# Nanobody variants against a bacterial helix-turn-helix domain-containing protein

The target was a helix-turn-helix domain-containing protein from bacteria.

Target sequence: MSDQKNNFDLQKQTLESKWGKEALSMGWSAIPTSLFFLQGALNMTPTTFNVLLHLIIHWWKPYDWPHPSQESIAVRMGVSSRTVQRSLQELENYGLLTKIRTSKDNPKYKGRNIYDMSLLVKSLNILTPDLNAKLNEK

Starting nanobody, numbered sequentially along the chain: QLQLVESGGGLVQAGGSMRLSCAASGFNPYTPMGWHRQAPGKQRELVAKINIAKTEYDDSVKGRFTISRDNTKNTVYLQMNSLKVEDTAVYYCAANKRATTDEPDYWGQGTQVTVSS

The predicted pose of the binder on its target:
């Protein structure tokens, strides 16, 4: 059996040495470095990229897609809910995510959208080799 | 100097095939791109659209047309198979500099595709 508990504890200890225990008490997210090249590769605005990051911090397990309310993102960013809505639409227009509507009667989702991140993952796996190839040409 | 240049159009028999190309100059790699068409007396309509990992097609061309992209040449292709007379149109390459709307920001000059029976 892979010792996932021991590996998780070692990773947590390393992160606590880097960030401190209290900074991690709300959780943390791993972000592939190539994600930061996405903004320039698509000419994405900083606001829209920031909304993408706010989705990612709600995404803990593969195929368990994030479903934060647009209002909660807006509060954390200090912007209007309409600004968040526009950025979410732009992310969908870029082909980076798919919005799945839910019923307000659903007790888990309560009408919040589910944001399927599979297109983001596919896009990064296409982008990253191309970026590496261009960097090696220099 | 943002520029879209289509090529590959012409006359083809029904049931035949044709490949359109669109060379994009000055656009960021992976910018959303697509093909639209305008038949005589009709409005311009979406045919196919490509993002990094996602393609979309109008229902009338699904299974017959394929959009693809060569990011090293910043070129988008439309492979059109099993062509019908109804596919006769001017085909326009389209692109977005930003995806603030789903509507294209930039258009090529168009290439005529004529399908004869």
């Amino acid at each position: 059996m892979s010792d996932q508990k021991n590996n998780f504890d070692l990773q947590k200890q390393t992160l606590e040495s880097k960030w401190g225990k209290e900074a991690l008490s709300m959780g943390w997210s791993a972000i592939p470095t190539s994600l930061f090249f996405l903004q320039g590769a698509l000419n994405m605005t900083p606001t829209t990229f920031n909304v993408l990051l706010h989705l990612i911090i709600h995404w803990w397990k593969p195929y368990d897609w994030p479903h934060p309310s647009q209002e909660s993102i807006a509060v954390r960013m200090g912007v209007s809910s309409r600004t968040v809505q526009r950025s979410l639409q732009e992310l969908e227009n870029y082909g980076l995510l798919t919005k799945i509507r839910t019923s307000k009667d659903n007790p888990k989702y309560k009408g919040r959208n589910i944001y399927d991140m599979s297109l983001l993952v596919k896009s990064l796996n296409i982008l990253t080799p191309d970026l590496n190839a261009k960097l090696n040409e220099k | 100097q943002l520029q879209l240049v289509e090529s590959g159009g012409g006359l083809v028999q029904a049931g035949g095939s044709m490949r359109l190309s669109c060379a994009a100059s000055g656009f960021n790699p992976y910018t959303p791109m697509g093909w639209h068409r305008q038949a005589p007396g009709k409005q311009r309509e979406l045919v196919a659209k490509i993002n990094i990992a996602k393609t979309e097609y109008d229902d009338s061309v699904k299974g017959r047309f394929t959009i693809s992209r060569d990011n090293t040449k910043n070129t988008v292709y439309l492979q059109m198979n099993s062509l019908k007379v109804e596919d006769t149109a001017v085909y326009y390459c389209a692109a977005n500099k930003r995806a603030t709307t789903d509507e294209p920001d930039y258009w090529g000059q168009g290439t005529q595709v004529t399908v004869s029976s």

Nothing here was measured experimentally; the structures and the effects on binding were all computed predictions.

## Design 1: Arg98Thr

Replacing Arg98 with threonine in CDR3 left predicted affinity about the same. The arginine had rested against Asn43, in a target loop, and hydrogen-bonded to its backbone. The shorter threonine only grazed the target's Asn43 and Tyr94, and binder Asn51 lost its packing against target Gly95. These contacts apparently contributed little on balance. The starting nanobody remained the incumbent, the best design so far.

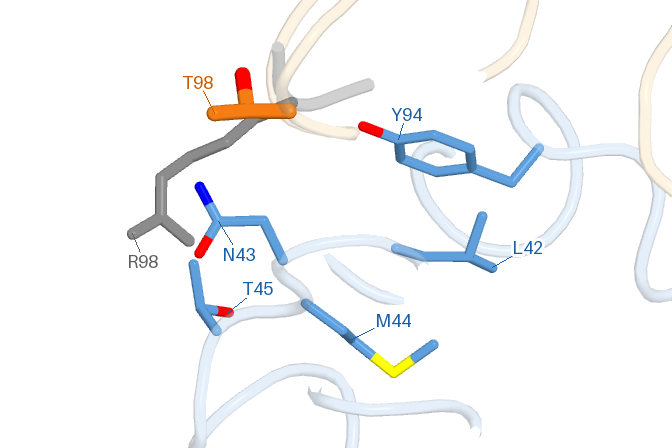
Arg98Thr near target Asn43 and Tyr94, with the old side chain in gray, the new one in orange and target residues in blue. The close-ups each come from a single predicted structure, whose polar contacts are dashed; the text counts only contacts that most of the models share.

## Design 2: Asn28Tyr and Lys97Arg

With Asn28Tyr in CDR1 and Lys97Arg in CDR3, predicted affinity rose. Asn28 had touched target Ala41 and hydrogen-bonded to the backbone of Gly40. Tyrosine gave up that bond but lay along the target from Gly40 to Asn43, where a helix runs into a loop. Nearby, binder Pro29 gained packing against target Ala41, and binder Tyr30 formed a main-chain hydrogen bond with the same residue.

Arg97 lost the bond that the lysine's backbone had made to target Asn43 and made only light contact. That pointed to a better-seated CDR1 as the source of the gain, although the replacements were not separated. Both were carried forward in the new incumbent.

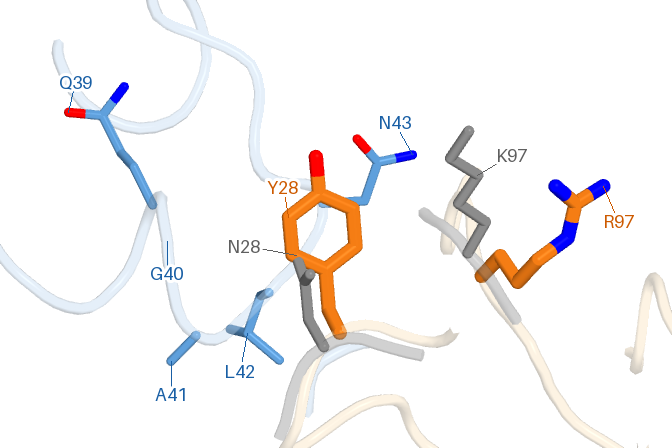
Asn28Tyr and Lys97Arg beside the target segment from Gln39 to Asn43.

## Design 3: Ile52Thr, Arg98Asp and Ala99Thr

The combination of Ile52Thr, Arg98Asp and Ala99Thr came out far behind in the prediction. In the incumbent, Ile52 of CDR2 lay against Ser123 and Ile126 on a target helix. Ala99 of CDR3 sat against target Asn93 and Tyr94, with its backbone hydrogen-bonded to Asn93, while binder Arg98 hardly engaged. The variant could not be placed reliably, so its contacts were unknown. Lost hydrophobic surface at 52, reversed charge at 98 or added bulk at 99 could each have contributed.

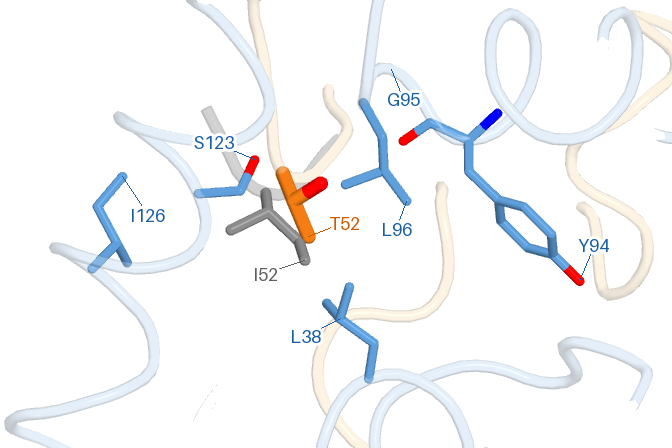
Ile52Thr, overlaid on the incumbent's pose, with target Leu38, Leu96, Ser123 and Ile126.

## Design 4: Ala99Val

On its own, Ala99Val was predicted to impair binding severely. Alanine had presented just a methyl group to target Asn93 and Tyr94, and the valine design had no dependable binding geometry. The likely explanation was a shortage of room: a side chain that branches next to the backbone could keep CDR3 from approaching closely enough to hydrogen-bond to this helix.

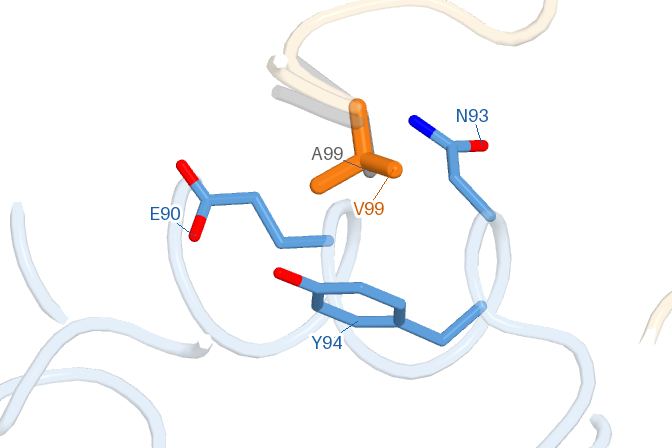
Ala99Val with target Glu90, Asn93 and Tyr94.

## Design 5: Tyr30Gly, Ile52Val and Arg98Thr

Predicted affinity fell steeply when Tyr30Gly, Ile52Val and Arg98Thr were combined. Tyr30 had bridged two parts of the target, contacting Ala41 on one side and Leu127 on the other while hydrogen-bonding to Asp130. Glycine removed that whole side chain and probably loosened CDR1, and valine shortened the residue facing target Ser123 and Ile126. No convincing complex emerged. Since Arg98Thr had been harmless in the starting design, suspicion fell on the other two replacements, without distinguishing between them.

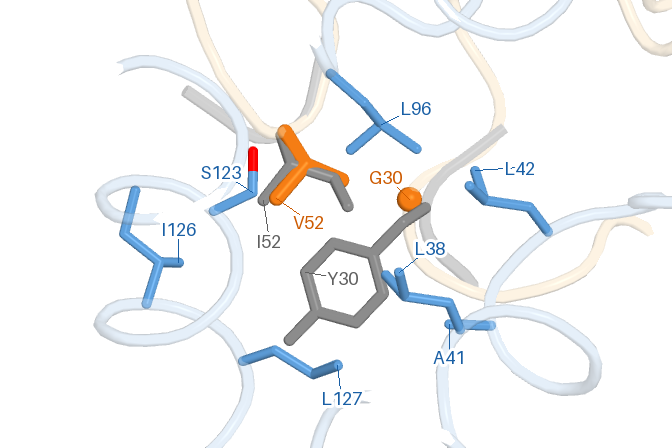
Ile52Val and Tyr30Gly, superimposed on the incumbent's pose, among target Ala41, Leu42, Ser123, Ile126 and Leu127.

## Design 6: Pro29Ala, Thr31Asp and Ala53Asp

Together, Pro29Ala, Thr31Asp and Ala53Asp were predicted to be very harmful. In CDR1, Pro29 had leaned on target Ala41, and Thr31 had skimmed target Ala41 and Leu42. In CDR2, Ala53 had fitted against target Lys122 and Ser123, bonding to Lys122 through its backbone. An aspartate might have been expected to pair with that lysine, but the model gave no trustworthy arrangement to inspect. Partly burying new carboxylates, or losing the rigidity of proline, may have cost more than any attraction returned.

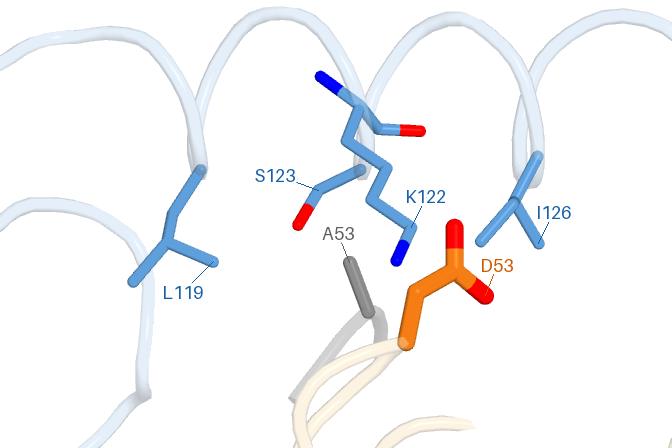
Ala53Asp, laid onto the incumbent's pose, beside target Leu119, Lys122, Ser123 and Ile126.

## Design 7: Asp102Asn

The CDR3 replacement Asp102Asn was predicted to be harmless, with no clear benefit. Aspartate and asparagine both just brushed target Asn93. Because the exchange removes a charge while keeping nearly the same shape, the charge at this peripheral position seemed unimportant. Design 2 remained the incumbent.

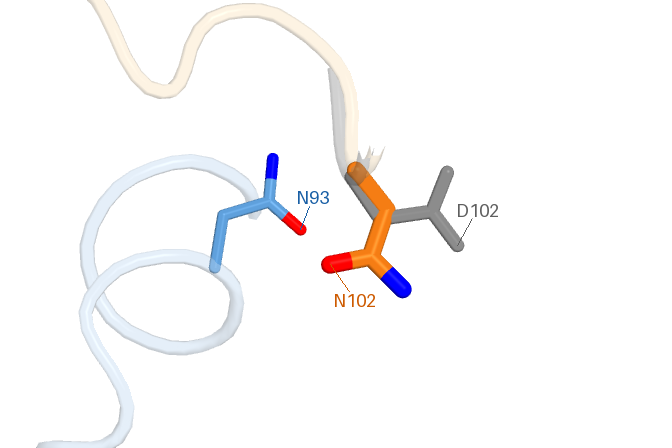
Asp102Asn next to target Asn93.

## Design 8: Ala53Tyr

Ala53Tyr alone sent predicted affinity sharply down. The alanine had let CDR2 lie close against target Lys122 and Ser123, whereas the tyrosine design could not be positioned with confidence. An aromatic ring was probably too large for so close an approach to the helix. A size limit would also fit design 6, which had aspartate here.

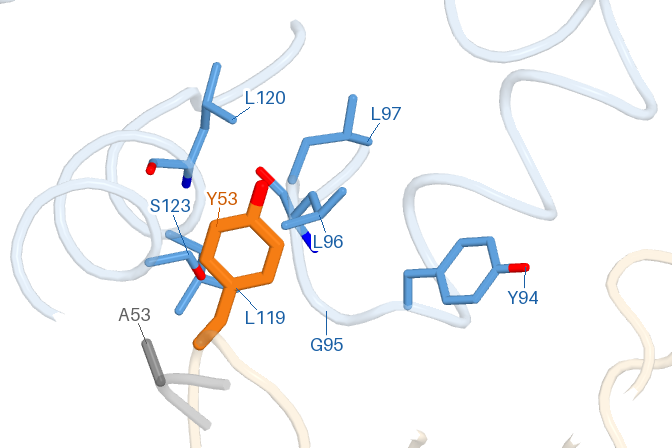
Ala53Tyr, overlaid on the incumbent's pose, with target Tyr94, Leu96, Leu119, Leu120 and Ser123.

## Design 9: Tyr28Arg

The Tyr28Arg design came out ahead in the prediction. Arginine kept the tyrosine's packing against target Leu42 and Asn43 but dropped that against Gly40 and Ala41. The new contacts appeared in CDR3, where Arg97 now lay against target Asn43, hydrogen-bonded to it, and made a backbone hydrogen bond to target Tyr94. A long, flexible side chain at 28 may have covered the target loop while letting CDR3 settle better than a rigid ring did. This design, carrying Arg28 and Arg97, became the incumbent.

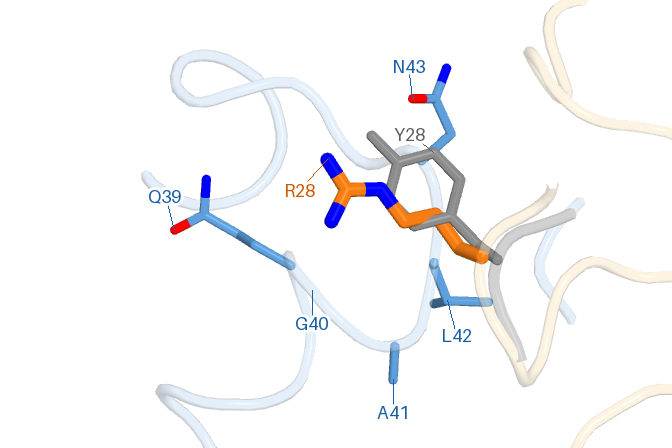
Tyr28Arg alongside target Gln39, Gly40, Ala41, Leu42 and Asn43.

## Design 10: Ile52His, Ala53Ser and Thr100Leu

A large drop in predicted affinity followed Ile52His, Ala53Ser and Thr100Leu. Ile52 had occupied a mostly nonpolar patch formed by target Leu42, Ser123 and Ile126, and Ala53 had met target Lys122. Binder Thr100 had been at the fringe, near target Gln89, Glu90 and Asn93. With no reliable model of the new complex, the cause stayed open, though a polar, flat histidine seemed a poor substitute for isoleucine on that surface.

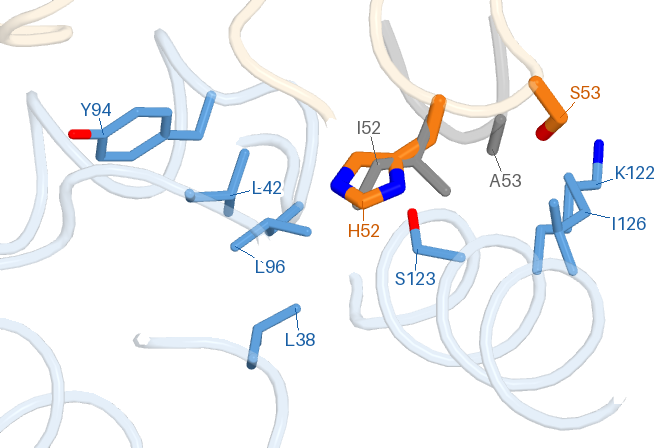
Ile52His and Ala53Ser, superimposed on the incumbent's pose, near target Leu42, Lys122, Ser123 and Ile126.

## Design 11: Arg98Thr

Made this time in design 9, Arg98Thr came out about level in the prediction. The arginine had only glancing contact with target Glu90 and Tyr94, so there was little to lose. Threonine gained a backbone hydrogen bond to target Tyr94, but the extra bond brought no evident advantage, and the replacement was not kept.

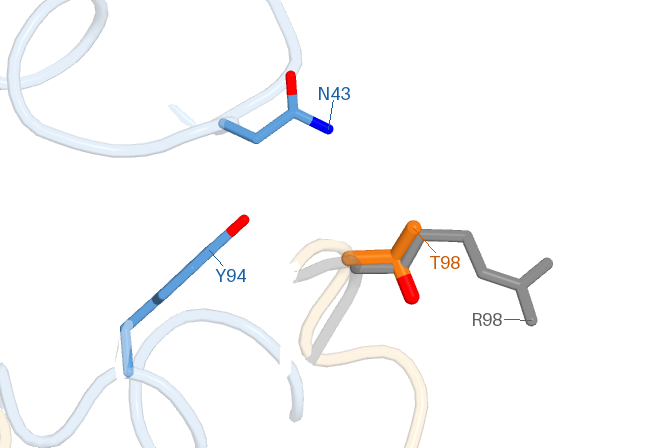
Arg98Thr with target Asn43 and Tyr94.

## Design 12: Pro29Ala, Ala99Glu and Asp102Asn

Pro29Ala, Ala99Glu and Asp102Asn were jointly predicted to impair binding greatly. The complex was too uncertain to yield contacts. Glutamate put a longer, charged side chain where alanine had nestled against target Asn93 and Tyr94, close to the target's acidic Glu90, so crowding and repulsion were both plausible. Removing the proline that met target Ala41 could also have mattered, whereas Asp102Asn had been neutral earlier.

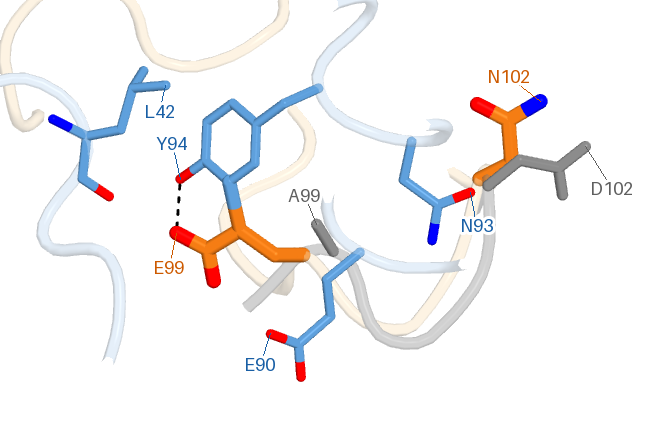
Ala99Glu and Asp102Asn near target Glu90, Asn93 and Tyr94.

## Design 13: Ile52Thr

With Ile52Thr as the only replacement, predicted affinity fell. Threonine still touched target Ser123 but no longer packed against Leu42 or Ile126. It branches like isoleucine, yet is shorter and carries a hydroxyl, so the result suggested that the hydrophobic reach of position 52 mattered. The loss was milder than in design 3, hinting that the other replacements there had added to the damage, although the incumbent differed.

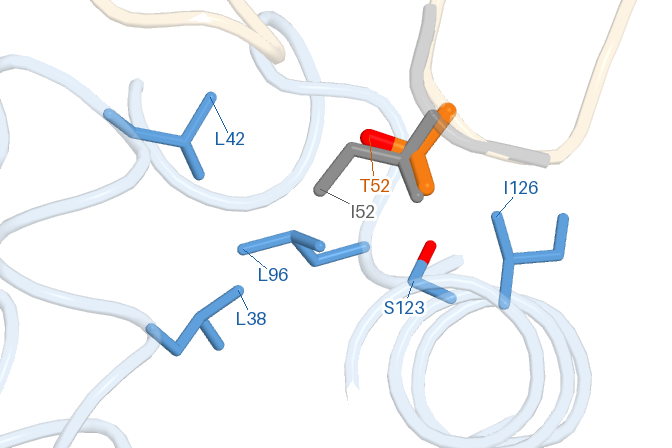
Ile52Thr among target Leu38, Leu42, Leu96, Ser123 and Ile126.

## Design 14: Arg28Asn, Arg97Gln and Ala99Arg

The design bearing Arg28Asn, Arg97Gln and Ala99Arg finished far behind the incumbent in the prediction. It removed both arginines that had lain against target Asn43, and it put a very long side chain at the close contact with target Asn93 and Tyr94. No credible binding mode was found. Crowding at 99 would agree with the valine result, but the changes facing the target loop could not be excluded.

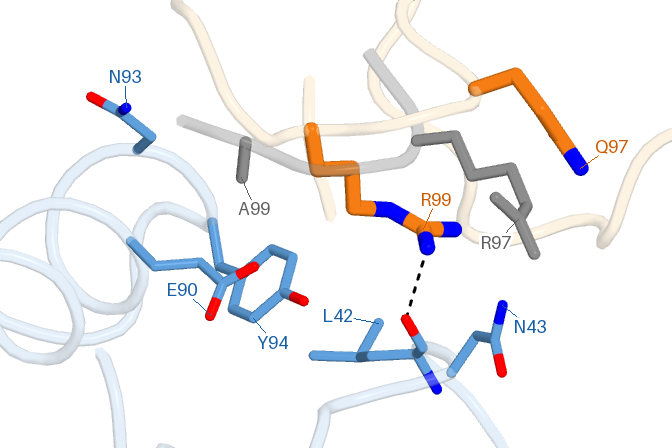
Ala99Arg and Arg97Gln with target Leu42, Asn43, Glu90, Asn93 and Tyr94.

## Design 15: Pro32Tyr, Ile52Trp and Arg97Val

Combining Pro32Tyr, Ile52Trp and Arg97Val was predicted to be highly harmful. Pro32 had rested on target Tyr94, and Ile52 on the patch around target Ile126; large aromatic rings may have overfilled both sites. Valine at 97 also lacked the length and polar groups with which arginine had engaged target Asn43. The variant's placement was too doubtful to tell these effects apart.

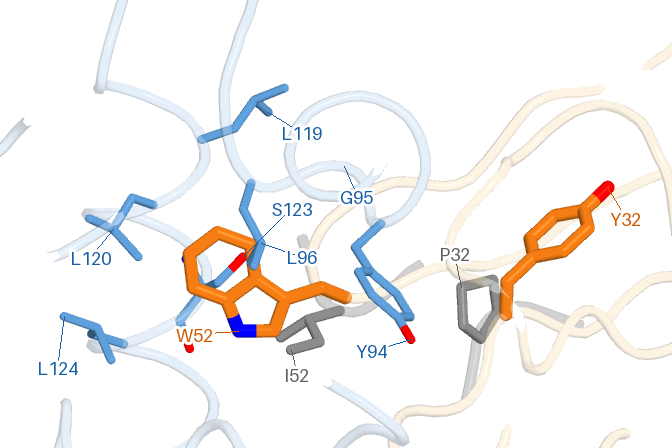
Ile52Trp and Pro32Tyr, laid onto the incumbent's pose, with target Tyr94, Leu96, Leu120 and Ser123.

## Design 16: Pro29Ile, Tyr30Leu and Ala99Leu

Under Pro29Ile, Tyr30Leu and Ala99Leu, predicted affinity dropped a long way, and the nanobody had no well-defined position on the target. Leucine at 30 could not reproduce the tyrosine's hydrogen bond to target Asp130. Isoleucine at 29 removed the proline ring beside target Ala41, and leucine at 99 added bulk facing target Asn93 and Tyr94. No single cause was isolated, but hydrophobic side chains apparently could not stand in for the original shapes.

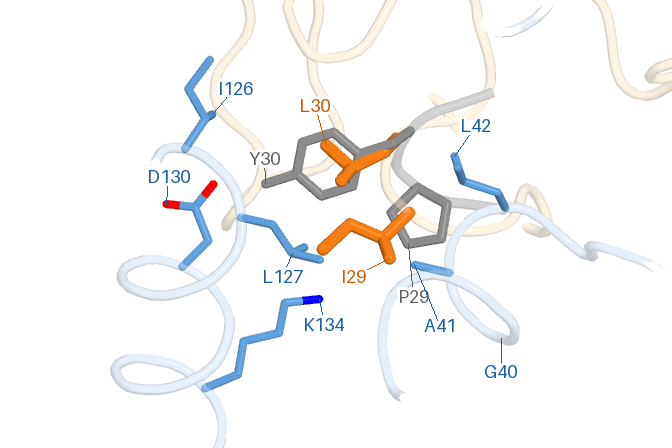
Tyr30Leu and Pro29Ile near target Ala41, Leu127 and Asp130.

## Design 17: Asn51Leu, Arg98Tyr and Asp102Asn

Asn51Leu, Arg98Tyr and Asp102Asn together were predicted to improve binding. In CDR2, Asn51 had only skirted target Asn93, Tyr94 and Gly95, whereas leucine packed against Tyr94, a suitable partner for a nonpolar side chain. Tyr98 settled on target Asn43 in place of a loosely engaged arginine, and Asn102 stayed at the margin of target Asn93.

The rest of CDR3 adjusted. Ala99 exchanged packing against target Asn93 for Glu90, and Arg97 lost its side-chain hydrogen bond to target Asn43 and its backbone bond to target Tyr94. New packing at 51, 98 or both presumably outweighed those losses, since Asp102Asn alone had made no difference. All three replacements were kept.

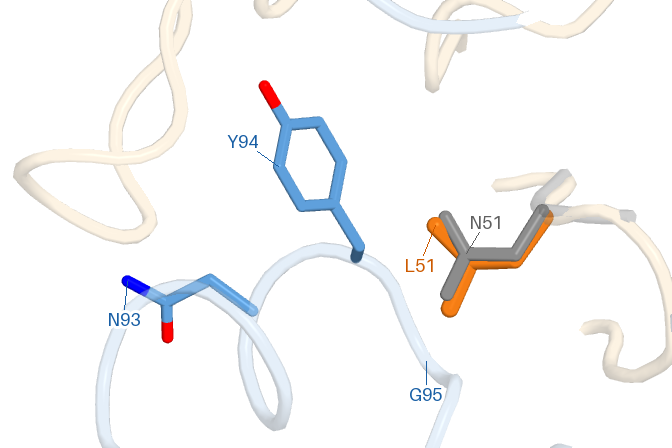
Asn51Leu beside target Asn93, Tyr94 and Gly95.

## The final design: Asn28Arg, Asn51Leu, Lys97Arg, Arg98Tyr and Asp102Asn

Design 17 was the best overall and came out far ahead of the starting nanobody in the prediction. Its interface was modelled with moderate confidence.

Final sequence: QLQLVESGGGLVQAGGSMRLSCAASGFRPYTPMGWHRQAPGKQRELVAKILIAKTEYDDSVKGRFTISRDNTKNTVYLQMNSLKVEDTAVYYCAANRYATTNEPDYWGQGTQVTVSS

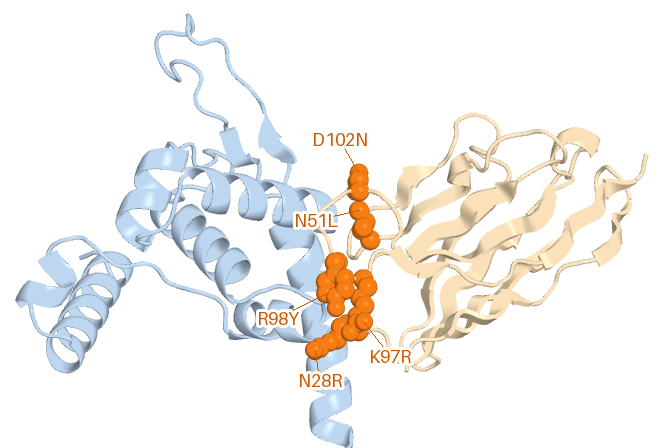
The whole final complex, with the target in pale blue, the binder in pale orange and side chains that differ from the start as orange spheres.

## What the target wanted from a binder

Along the target's Gly40 to Asn43 segment, the predictions favored a long side chain at binder position 28, with arginine ahead of tyrosine. In the final design, Arg28 lay against target Leu42 and Asn43 and hydrogen-bonded to the Gly40 backbone. Binder Tyr30 linked target Ala41 to Leu127 and Asp130, while binder Pro29 and Pro32 met target Ala41 and Tyr94, respectively. These three residues and binder Arg97 looked worth retaining, though each was replaced only in combination.

At the target's helices, the predictions favored a fitted, aliphatic isoleucine at binder position 52 and small alanines at 53 and 99. Leucine at 51 and tyrosine at 98 were favored as part of a group. Positive charge at 98 and negative charge at 102 both appeared dispensable.

The clearest things to avoid were extra bulk at 53 or 99 and a shorter, polar residue at 52, each of which lowered predicted affinity on its own. Individual hydrogen bonds came and went without reliably tracking the outcome, so the predictions seemed to favor snug packing, with small side chains wherever the binder's backbone closely approached a helix.